Side-chain changes in a nanobody against a Lactobacillales inositol monophosphatase family protein

The starting design is a 119-residue nanobody, modelled with all three CDRs against a helical face of its target, an inositol monophosphatase family protein from Lactobacillales.

Target sequence: MNINQLDQEVKSWFPEIKALIQENTSYKTKEKRDFRDLATEIDIAVQELIEDHIEQLPGQHTIIGEETYGQTKVDPKASHLWIIDPIDGTANFVKQKENYATMVTYFSHGQAKLAYIYDIFRDELYSASLGDGVYCNGKRLEPVADLSLRDSLIGISPQHNIKRDYFYYIAENAFDIRNCGCSSLDGISVIKGQYGAFVNPGGGPWDYAPFILMAQEMGLHFSNFSNQMPDYTRPSNFIIASPACFNELEPLIQSYTDTGNYSI

Starting nanobody: QLQLVESGGGLVQPGGSLRLSCEASGFTRSFGFNYWYRQAPGKQRELVAFILTKSYINYADSVKGRFTISRDNAKNTVYLQMNSLRPEDTAIYYCAKDYVIDLELEKYWGKGTPVTVSS

Folding the sequences together gives this model.
């Protein structure tokens, strides 16, 4: 199976994910189910759906997922490595009923080849193939302007390990601050040119893996806070940014001490 | 040609058991939603059960605890094990399957298999 055939196969999974979500949110809302329990059921169901599809593919495939993380050792150079987050933005799913996404990233021999972020509520599939740019529902994204910090919206999570000085500096020097409560969709806002950066003090591989490819395809910066590519089989802090925003933010984030304690 | 064929229906006494099968042909991917519906005489068609994954299964309240849906992916076959059958379970049973073609989700139906629960 070549990469174009694999891309078409993966794209066919998202209508099924949409149907699963619609069955559980439109019909079962009348039954007044606890959305925390529903979110757990959907996480497991989407995870299993994606795993079932991958297991039918030719060859041996390794999967890292939020629900199964830490159960096996993973070779980052494996021929077929998948990193999945069935539902990113679970709190939003429970409380807002929007701004939640499925994330899928495919690596071969240590290189990101395909990346997908599906904004389920908006029915927007962001996809990237190595060397082919980033698309939303089949329409190629336009080049992103290299905005300064002053001219940019900056996505930032106030959780864990963000010191008050970092938040204060960004709040005083950016155009404004954003946090939609879903790392994948805050990161996509950078890919789309709506934010100048997204700064995340810690997440699992499933929170950042798509941006390894998507940032590269858009000429944007992606790294951990030490300006290095994270070991994408492990948790890390990360930044995705325009080059100008990264240059202005780099001194701040490099002073950050990584304790290894991530909320995943 | 995408096709679903039900089998295993028939006449059974109250308290008895039947196992329905739904064999899919022409579907290159066996995964996705698979359903059992039923339609009793003079009534609207109703959902009996569905399966998406091994952990994501649902049943109508009227059959919960008595019916079990399962799927054999190698055979492209979905089953409905019906135990403790009641006269109220008398209906034509239909299988259905969601399938993605050209990034569009479509539902396909079988022709049905009759089940009669009577003394």
């Amino acid at each position: 199976m070549n990469i174009n055939q694999l891309d078409q196969e993966v794209k066919s999974w998202f209508p099924e994910i949409k149907a699963l979500i619609q069955e559980n949110t439109s019909y079962k809302t009348k039954e007044k189910r606890d959305f925390r329990d529903l979110a757990t059921e959907i996480d497991i169901a989407v995870q299993e759906l994606i795993e079932d599809h991958i297991e039918q593919l030719p060859g041996q495939h390794t999967i890292i997922g939020e629900e199964t993380y830490g159960q096996t050792k993973v070779d980052p150079k494996a021929s077929h490595l998948w990193i999945i987050d069935p539902i990113d933005g679970t709190a939003n799913f429970v409380k807002q009923k929007e701004n939640y996404a499925t994330m899928v990233t495919y690596f071969s021999h240590g290189q990101a080849k395909l990346a997908y972020i599906y904004d389920i509520f908006r029915d927007e599939l962001y996809s990237a193939s190595l060397g082919d740019g980033v698309y939303c529902n089949g329409k190629r994204l336009e080049p992103v302007a290299d905005l300064s910090l002053r001219d940019s919206l900056i996505g930032i999570s106030p959780q864990h390990n963000i010191k008050r000085d970092y938040f204060y500096y960004i709040a005083e020097n950016a155009f404004d601050i954003r946090n939609c409560g879903c790392s994948s969709l805050d990161g996509i806002s950078v890919i789309k040119g709506q934010y100048g950066a997204f700064v995340n003090p810690g997440g699992g591989p499933w929170d950042y893996a798509p941006f390894i490819l998507m940032a590269q395809e858009m000429g944007l910066h992606f790294s951990n806070f030490s300006n290095q590519m994270p070991d994408y089989t492990r948790p890390s802090n990360f930044i995705i940014a325009s080059p100008a925003c990264f240059n202005e933010l780099e001194p701040l984030i490099q002073s950050y001490t990584d304790t290894g304690n991530y909320s995943i | 040609q995408l096709q679903l064929v039900e089998s295993g229906g028939g006449l059974v006494q109250p308290g008895g058991s039947l196992r329905l099968s739904c064999e899919a042909s022409g579907f290159t991917r066996s995964f996705g939603f698979n359903y059992w519906y039923r339609q009793a005489p003079g009534k609207q068609r109703e959902l009996v059960a569905f399966i998406l994954t091994k952990s994501y299964i649902n049943y109508a309240d009227s059959v919960k605890g008595r019916f079990t849906i399962s799927r054999d992916n190698a055979k492209n076959t979905v089953y409905l094990q019906m135990n403790s059958l009641r006269p109220e379970d008398t209906a034509i049973y239909y299988c259905a399957k969601d399938y993605v073609i050209d990034l569009e989700l479509e539902k396909y139906w079988g022709k049905g298999t009759p089940v009669t629960v009577s003394s």

Numbering runs sequentially along each chain and follows no antibody scheme. In CDR1, Arg29 forms a salt bridge with target Glu9, Phe31 lies against target Asp52 and Gln56, and Phe33 covers target Ala19 and Leu20. In CDR2, Thr53, Lys54 and Ser55 gather around target Glu48, while Leu52 and Tyr56 both reach target Leu20. CDR3 sets Val100 against target Ser12 and Pro15, and Leu103 against target Lys11.

All structures and outcomes here are computed predictions, not measurements. Each design is built on the running best, initially the starting nanobody.

1. Swap in F31M and S55Y, and the nanobody is predicted to bind far more weakly. Phe31 normally meets target Asp52 and Gln56, and Ser55 hydrogen-bonds to target Glu48 through both backbone and side chain. A bulky tyrosine may not fit that arrangement, but the variant has no reliable pose and the two changes cannot be separated here. Neither is kept.

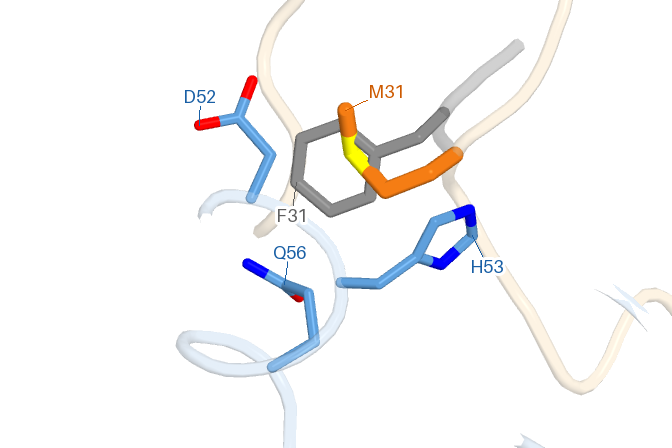
Binder change F31M near target Asp52, His53 and Gln56, with the old side chain gray, the new one orange and target residues blue. These views use one predicted model apiece and draw its polar contacts as dashes; the text goes by what most predictions agree on, which may be fewer bonds.

2. The predicted effect of S55R alone is strongly detrimental. Arginine might seem a natural partner for target Glu48, yet the complex can no longer be placed with confidence. The likely lesson is that serine's short hydroxyl side chain offers a hydrogen-bond geometry that a long, charged one cannot reproduce. Ser55 stays.

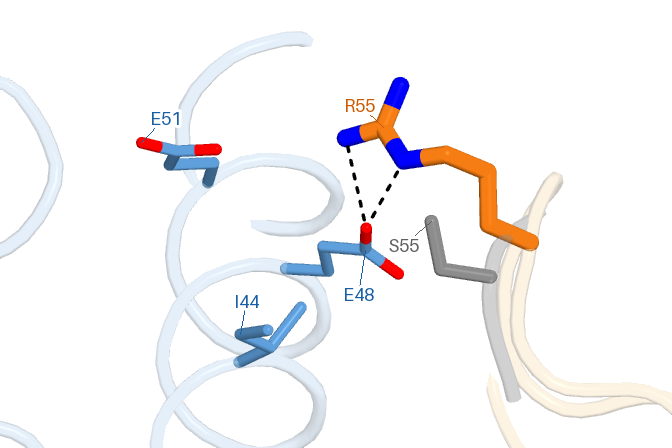
Binder change S55R with target Ile44, Glu48 and Glu51.

3. Introducing Y35F and Y56L sharply decreases predicted affinity. Tyr35 has no consistent target contact, whereas Tyr56 rests on target Leu20, Asn24 and Ala45 and hydrogen-bonds to Asn24. Losing that broad ring is the more obvious suspect, although paired changes and an uncertain pose leave the cause open. Both tyrosines remain.

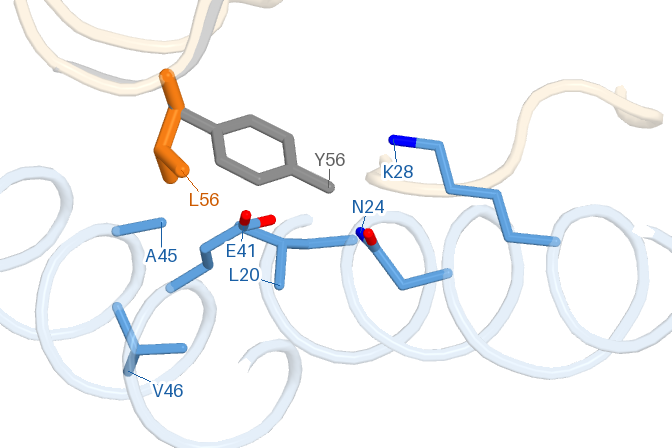
Binder change Y56L, overlaid on the earlier pose, with target Leu20, Asn24, Lys28, Glu41, Ala45 and Val46.

4. The variant with F31H and G32N comes out about level in predicted affinity. His31 leaves the patch that phenylalanine occupies and hydrogen-bonds to target Glu16, while Asn32 only grazes target Asp52 and Gln56. Binder Ser30 gains a hydrogen bond to target His53, and Phe33 picks up target Glu16, but the Arg29 salt bridge disappears. CDR1 seems to trade one set of contacts for a comparable one, and the starting design remains the running best.

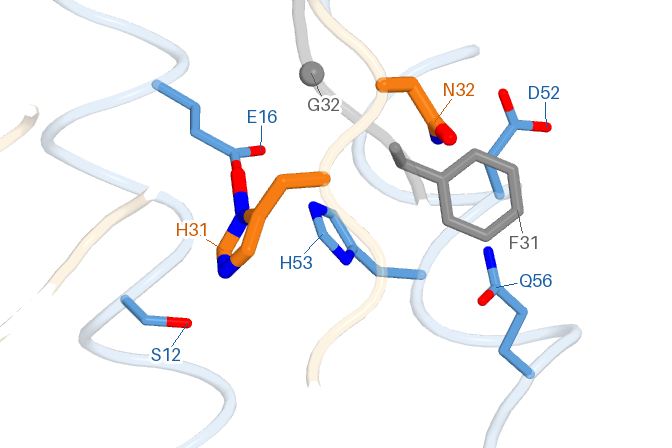
Binder changes F31H and G32N with target Ser12, Glu16, Asp52, His53 and Gln56.

5. Relative to the running best, F31Y with L103K makes a much poorer predicted binder. There is no trustworthy pose to inspect. Lysine would put a positive charge where Leu103 touches target Lys11, and tyrosine adds a hydroxyl that may be hard to accommodate near target Asp52 and Gln56. Either could matter, and both are dropped.

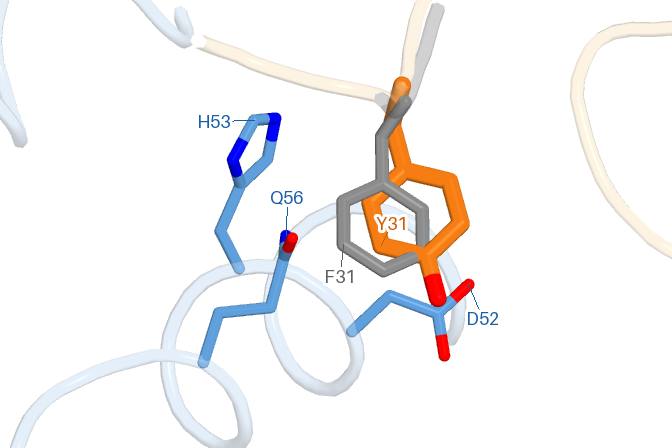
Binder change F31Y with target Asp52, His53 and Gln56.

6. For T28K with R29Y, modelling gives improved binding. Thr28 makes no lasting contact, but Lys28 takes over the salt bridge to target Glu9 from Arg29, and Tyr29 settles against target His53. The pair plausibly helps by preserving the charge interaction while adding an aromatic contact. Both changes enter the running best.

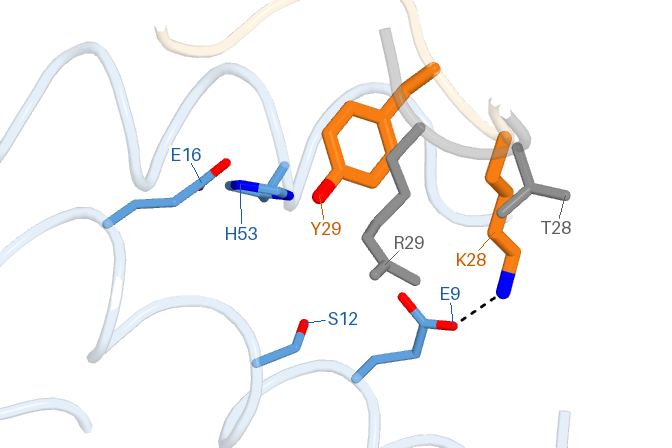
Binder changes T28K and R29Y with target Glu9, Ser12, Glu16 and His53.

7. Swap in F31M and L52I, and the nanobody ends up a stronger predicted binder. Locally, each residue touches less: Met31 keeps target Asp52 and Gln56 but loses His53, which Phe31 reaches in design 6, and Ile52 keeps target Leu20 but loses Leu49. The gains lie elsewhere, as binder Phe33 meets target Glu16 and binder Asn58 packs against and hydrogen-bonds to target Tyr27. That suggests a small shift in how the nanobody sits. Both changes carry forward.

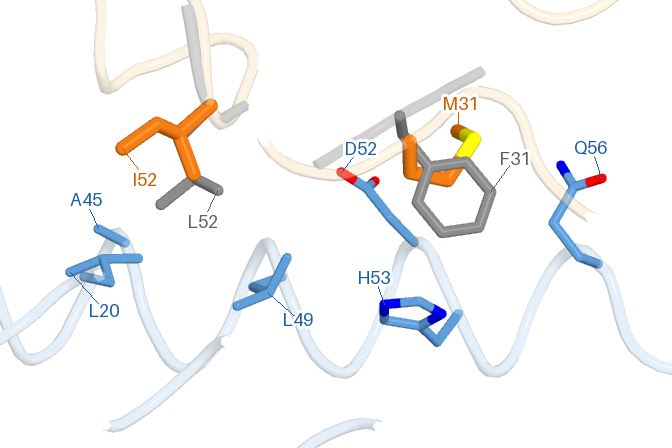
Binder changes F31M and L52I with target Leu20, Ala45, Leu49, Asp52, His53 and Gln56.

8. The effect of I52L with L103Y on predicted binding is detrimental. Leu52 still touches target Leu20, and Tyr103 still touches target Lys11, but the contacts just gained by Phe33 and Asn58 vanish. Their coming and going with Ile52 suggests that its beta-branched shape supports them, though Tyr103 may share the blame. Design 7 remains the running best.

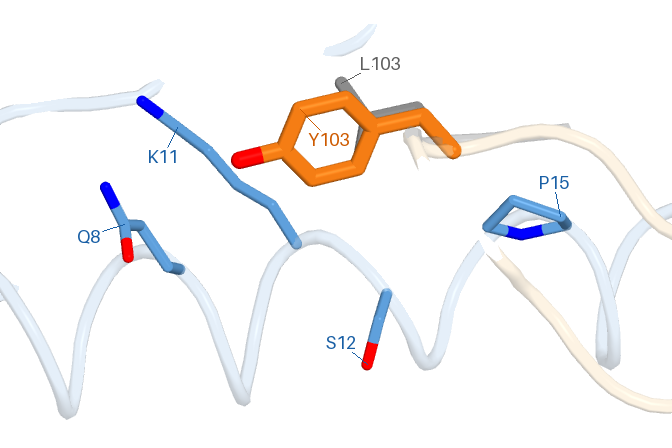
Binder change L103Y with target Gln8, Lys11, Ser12 and Pro15.

9. Introducing S55N and V100I greatly lowers predicted affinity. No dependable pose emerges. Asparagine may disturb the hydrogen bonds from Ser55 to target Glu48, consistent with the earlier replacements there, while isoleucine could crowd the spot Val100 fills against target Ser12, Pro15 and Glu16. Neither change is retained.

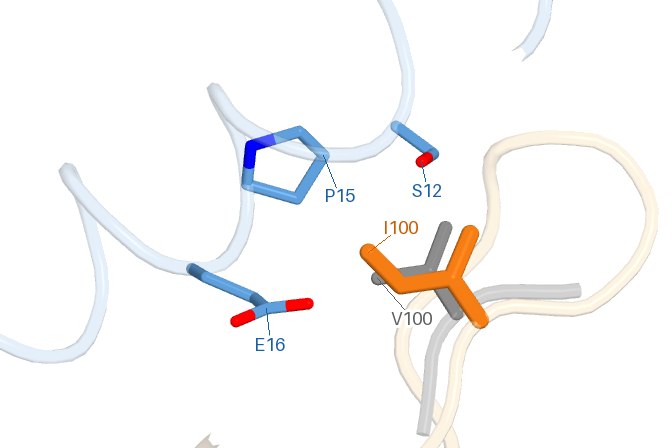
Binder change V100I with target Ser12, Pro15 and Glu16.

10. The K54N variant shows a large loss of predicted affinity. Lys54 lies along target Glu48, whereas the shorter asparagine scarcely reaches it. A new salt bridge from binder Arg71 to target Asp52 does not make up the difference. Lysine probably supplies both packing length and positive charge near an acidic surface, even without a modelled salt bridge of its own. It stays.

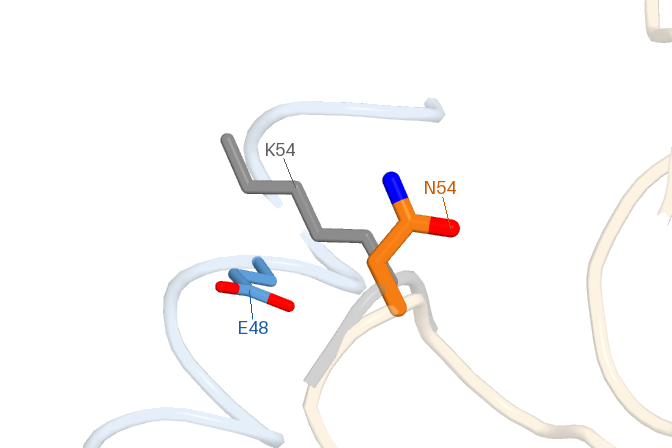
Binder change K54N with target Glu48.

11. Relative to the running best, M31F makes a better predicted binder. The restored ring keeps target Asp52 and Gln56 and recovers His53, while binder Leu103 adds a contact with target Ser12. Phenylalanine appears to cover this patch more fully than flexible methionine, and it is carried forward. This design differs from design 6 only by L52I, which isolates isoleucine as beneficial and suggests that design 7 improves despite its methionine.

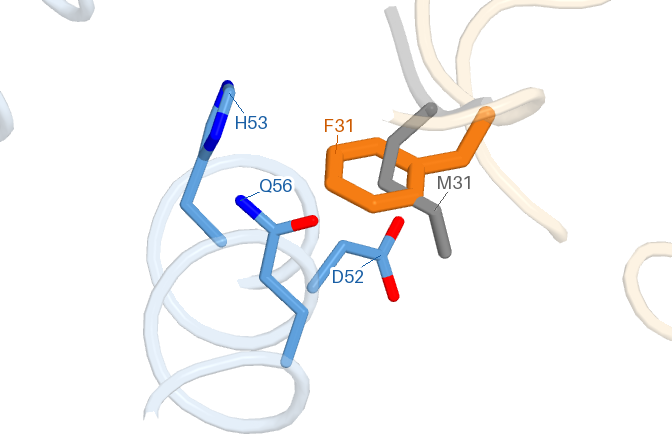
Binder change M31F with target Asp52, His53 and Gln56.

12. For K28Y with F31E, modelling gives severely impaired binding. Tyr28 only brushes target Glu9, so the salt bridge is gone. Glu31 still touches target Asp52 and Gln56, but loses His53 and brings a negative charge beside the aspartate. Both changes look electrostatically unfavorable, and a new contact between binder Phe50 and target Glu23 does not rescue them. Both are discarded.

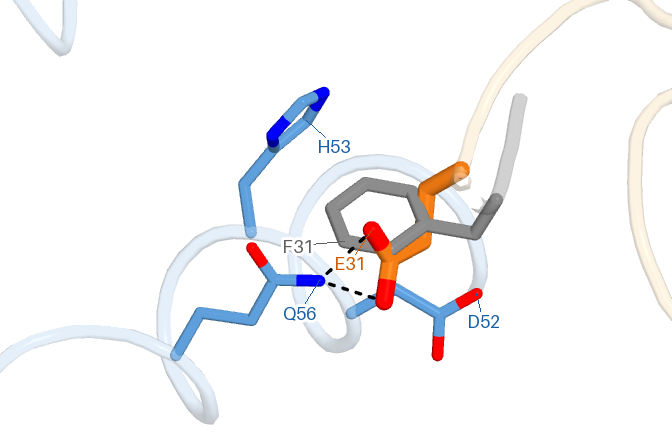
Binder change F31E with target Asp52, His53 and Gln56.

13. Swap in Y56F and V100T, and predicted binding is weaker. Tyr56 by now rests on target Asn24 and Ala45, and Phe56 keeps both while adding target Lys28 and Glu41. Thr100 gains a hydrogen bond to the backbone of target Ser12 but loses valine's contact with Glu16. These contacts do not readily explain the decline, although burying a polar threonine could carry a cost. Design 11 stays the running best.

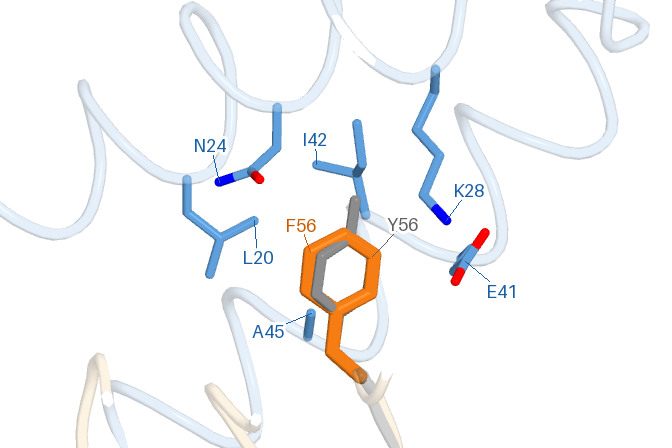
Binder change Y56F with target Leu20, Asn24, Lys28, Glu41, Ile42 and Ala45.

14. The predicted effect of G32R with Y35F is strongly detrimental. Beforehand, Gly32 just skims target Leu49 and Tyr35 just skims target Glu23; afterwards, the pose is too uncertain to read. Arginine may be too large for the space, since the smaller asparagine is tolerated alongside His31 in design 4. However, Y35F also appears in design 3 and is never tested alone, so it cannot be cleared. Neither change is kept.

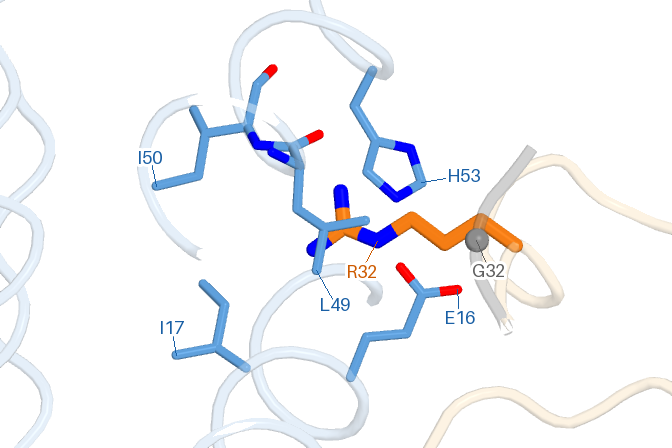
Binder change G32R, overlaid on the earlier pose, with target Glu16, Ile17, Leu49, Ile50 and His53.

The best overall is design 11, which carries T28K, R29Y and L52I and is predicted to bind far better than the start, with a confidently modelled interface.

Final nanobody: QLQLVESGGGLVQPGGSLRLSCEASGFKYSFGFNYWYRQAPGKQRELVAFIITKSYINYADSVKGRFTISRDNAKNTVYLQMNSLRPEDTAIYYCAKDYVIDLELEKYWGKGTPVTVSS

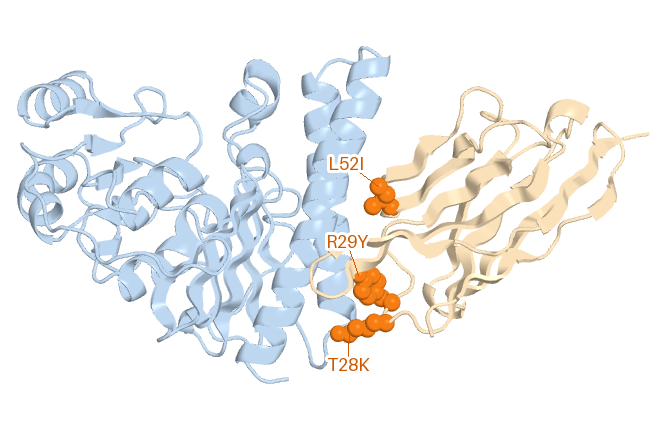
The final complex, with the target pale blue, the binder pale orange and side chains that differ from the start as orange spheres.

Against this target, the predictions favor a CDR2 that surrounds target Glu48, with hydrogen bonds from Thr53 and Ser55 and a long, positive Lys54 alongside. They prefer isoleucine to leucine at binder position 52, against target Leu20, in a pose that lets Asn58 reach target Tyr27 while Tyr56 covers target Asn24 and Ala45.

In CDR1, they favor a positive residue for target Glu9 combined with aromatic packing: Lys28 supplies the charge, Tyr29 and Phe31 meet target His53, and Phe33 covers target Glu16, Ala19 and Leu20. CDR3 keeps aliphatic Val100 and Leu103 along the stretch from target Lys11 to Glu16.

The clearest things to avoid, each tested alone, are arginine at binder position 55, asparagine at 54 and methionine in place of Phe31. Paired changes argue more tentatively against other larger residues at 55, negative charge at 31, arginine at 32, positive charge at 103, and replacing Tyr35, Tyr56 or Val100.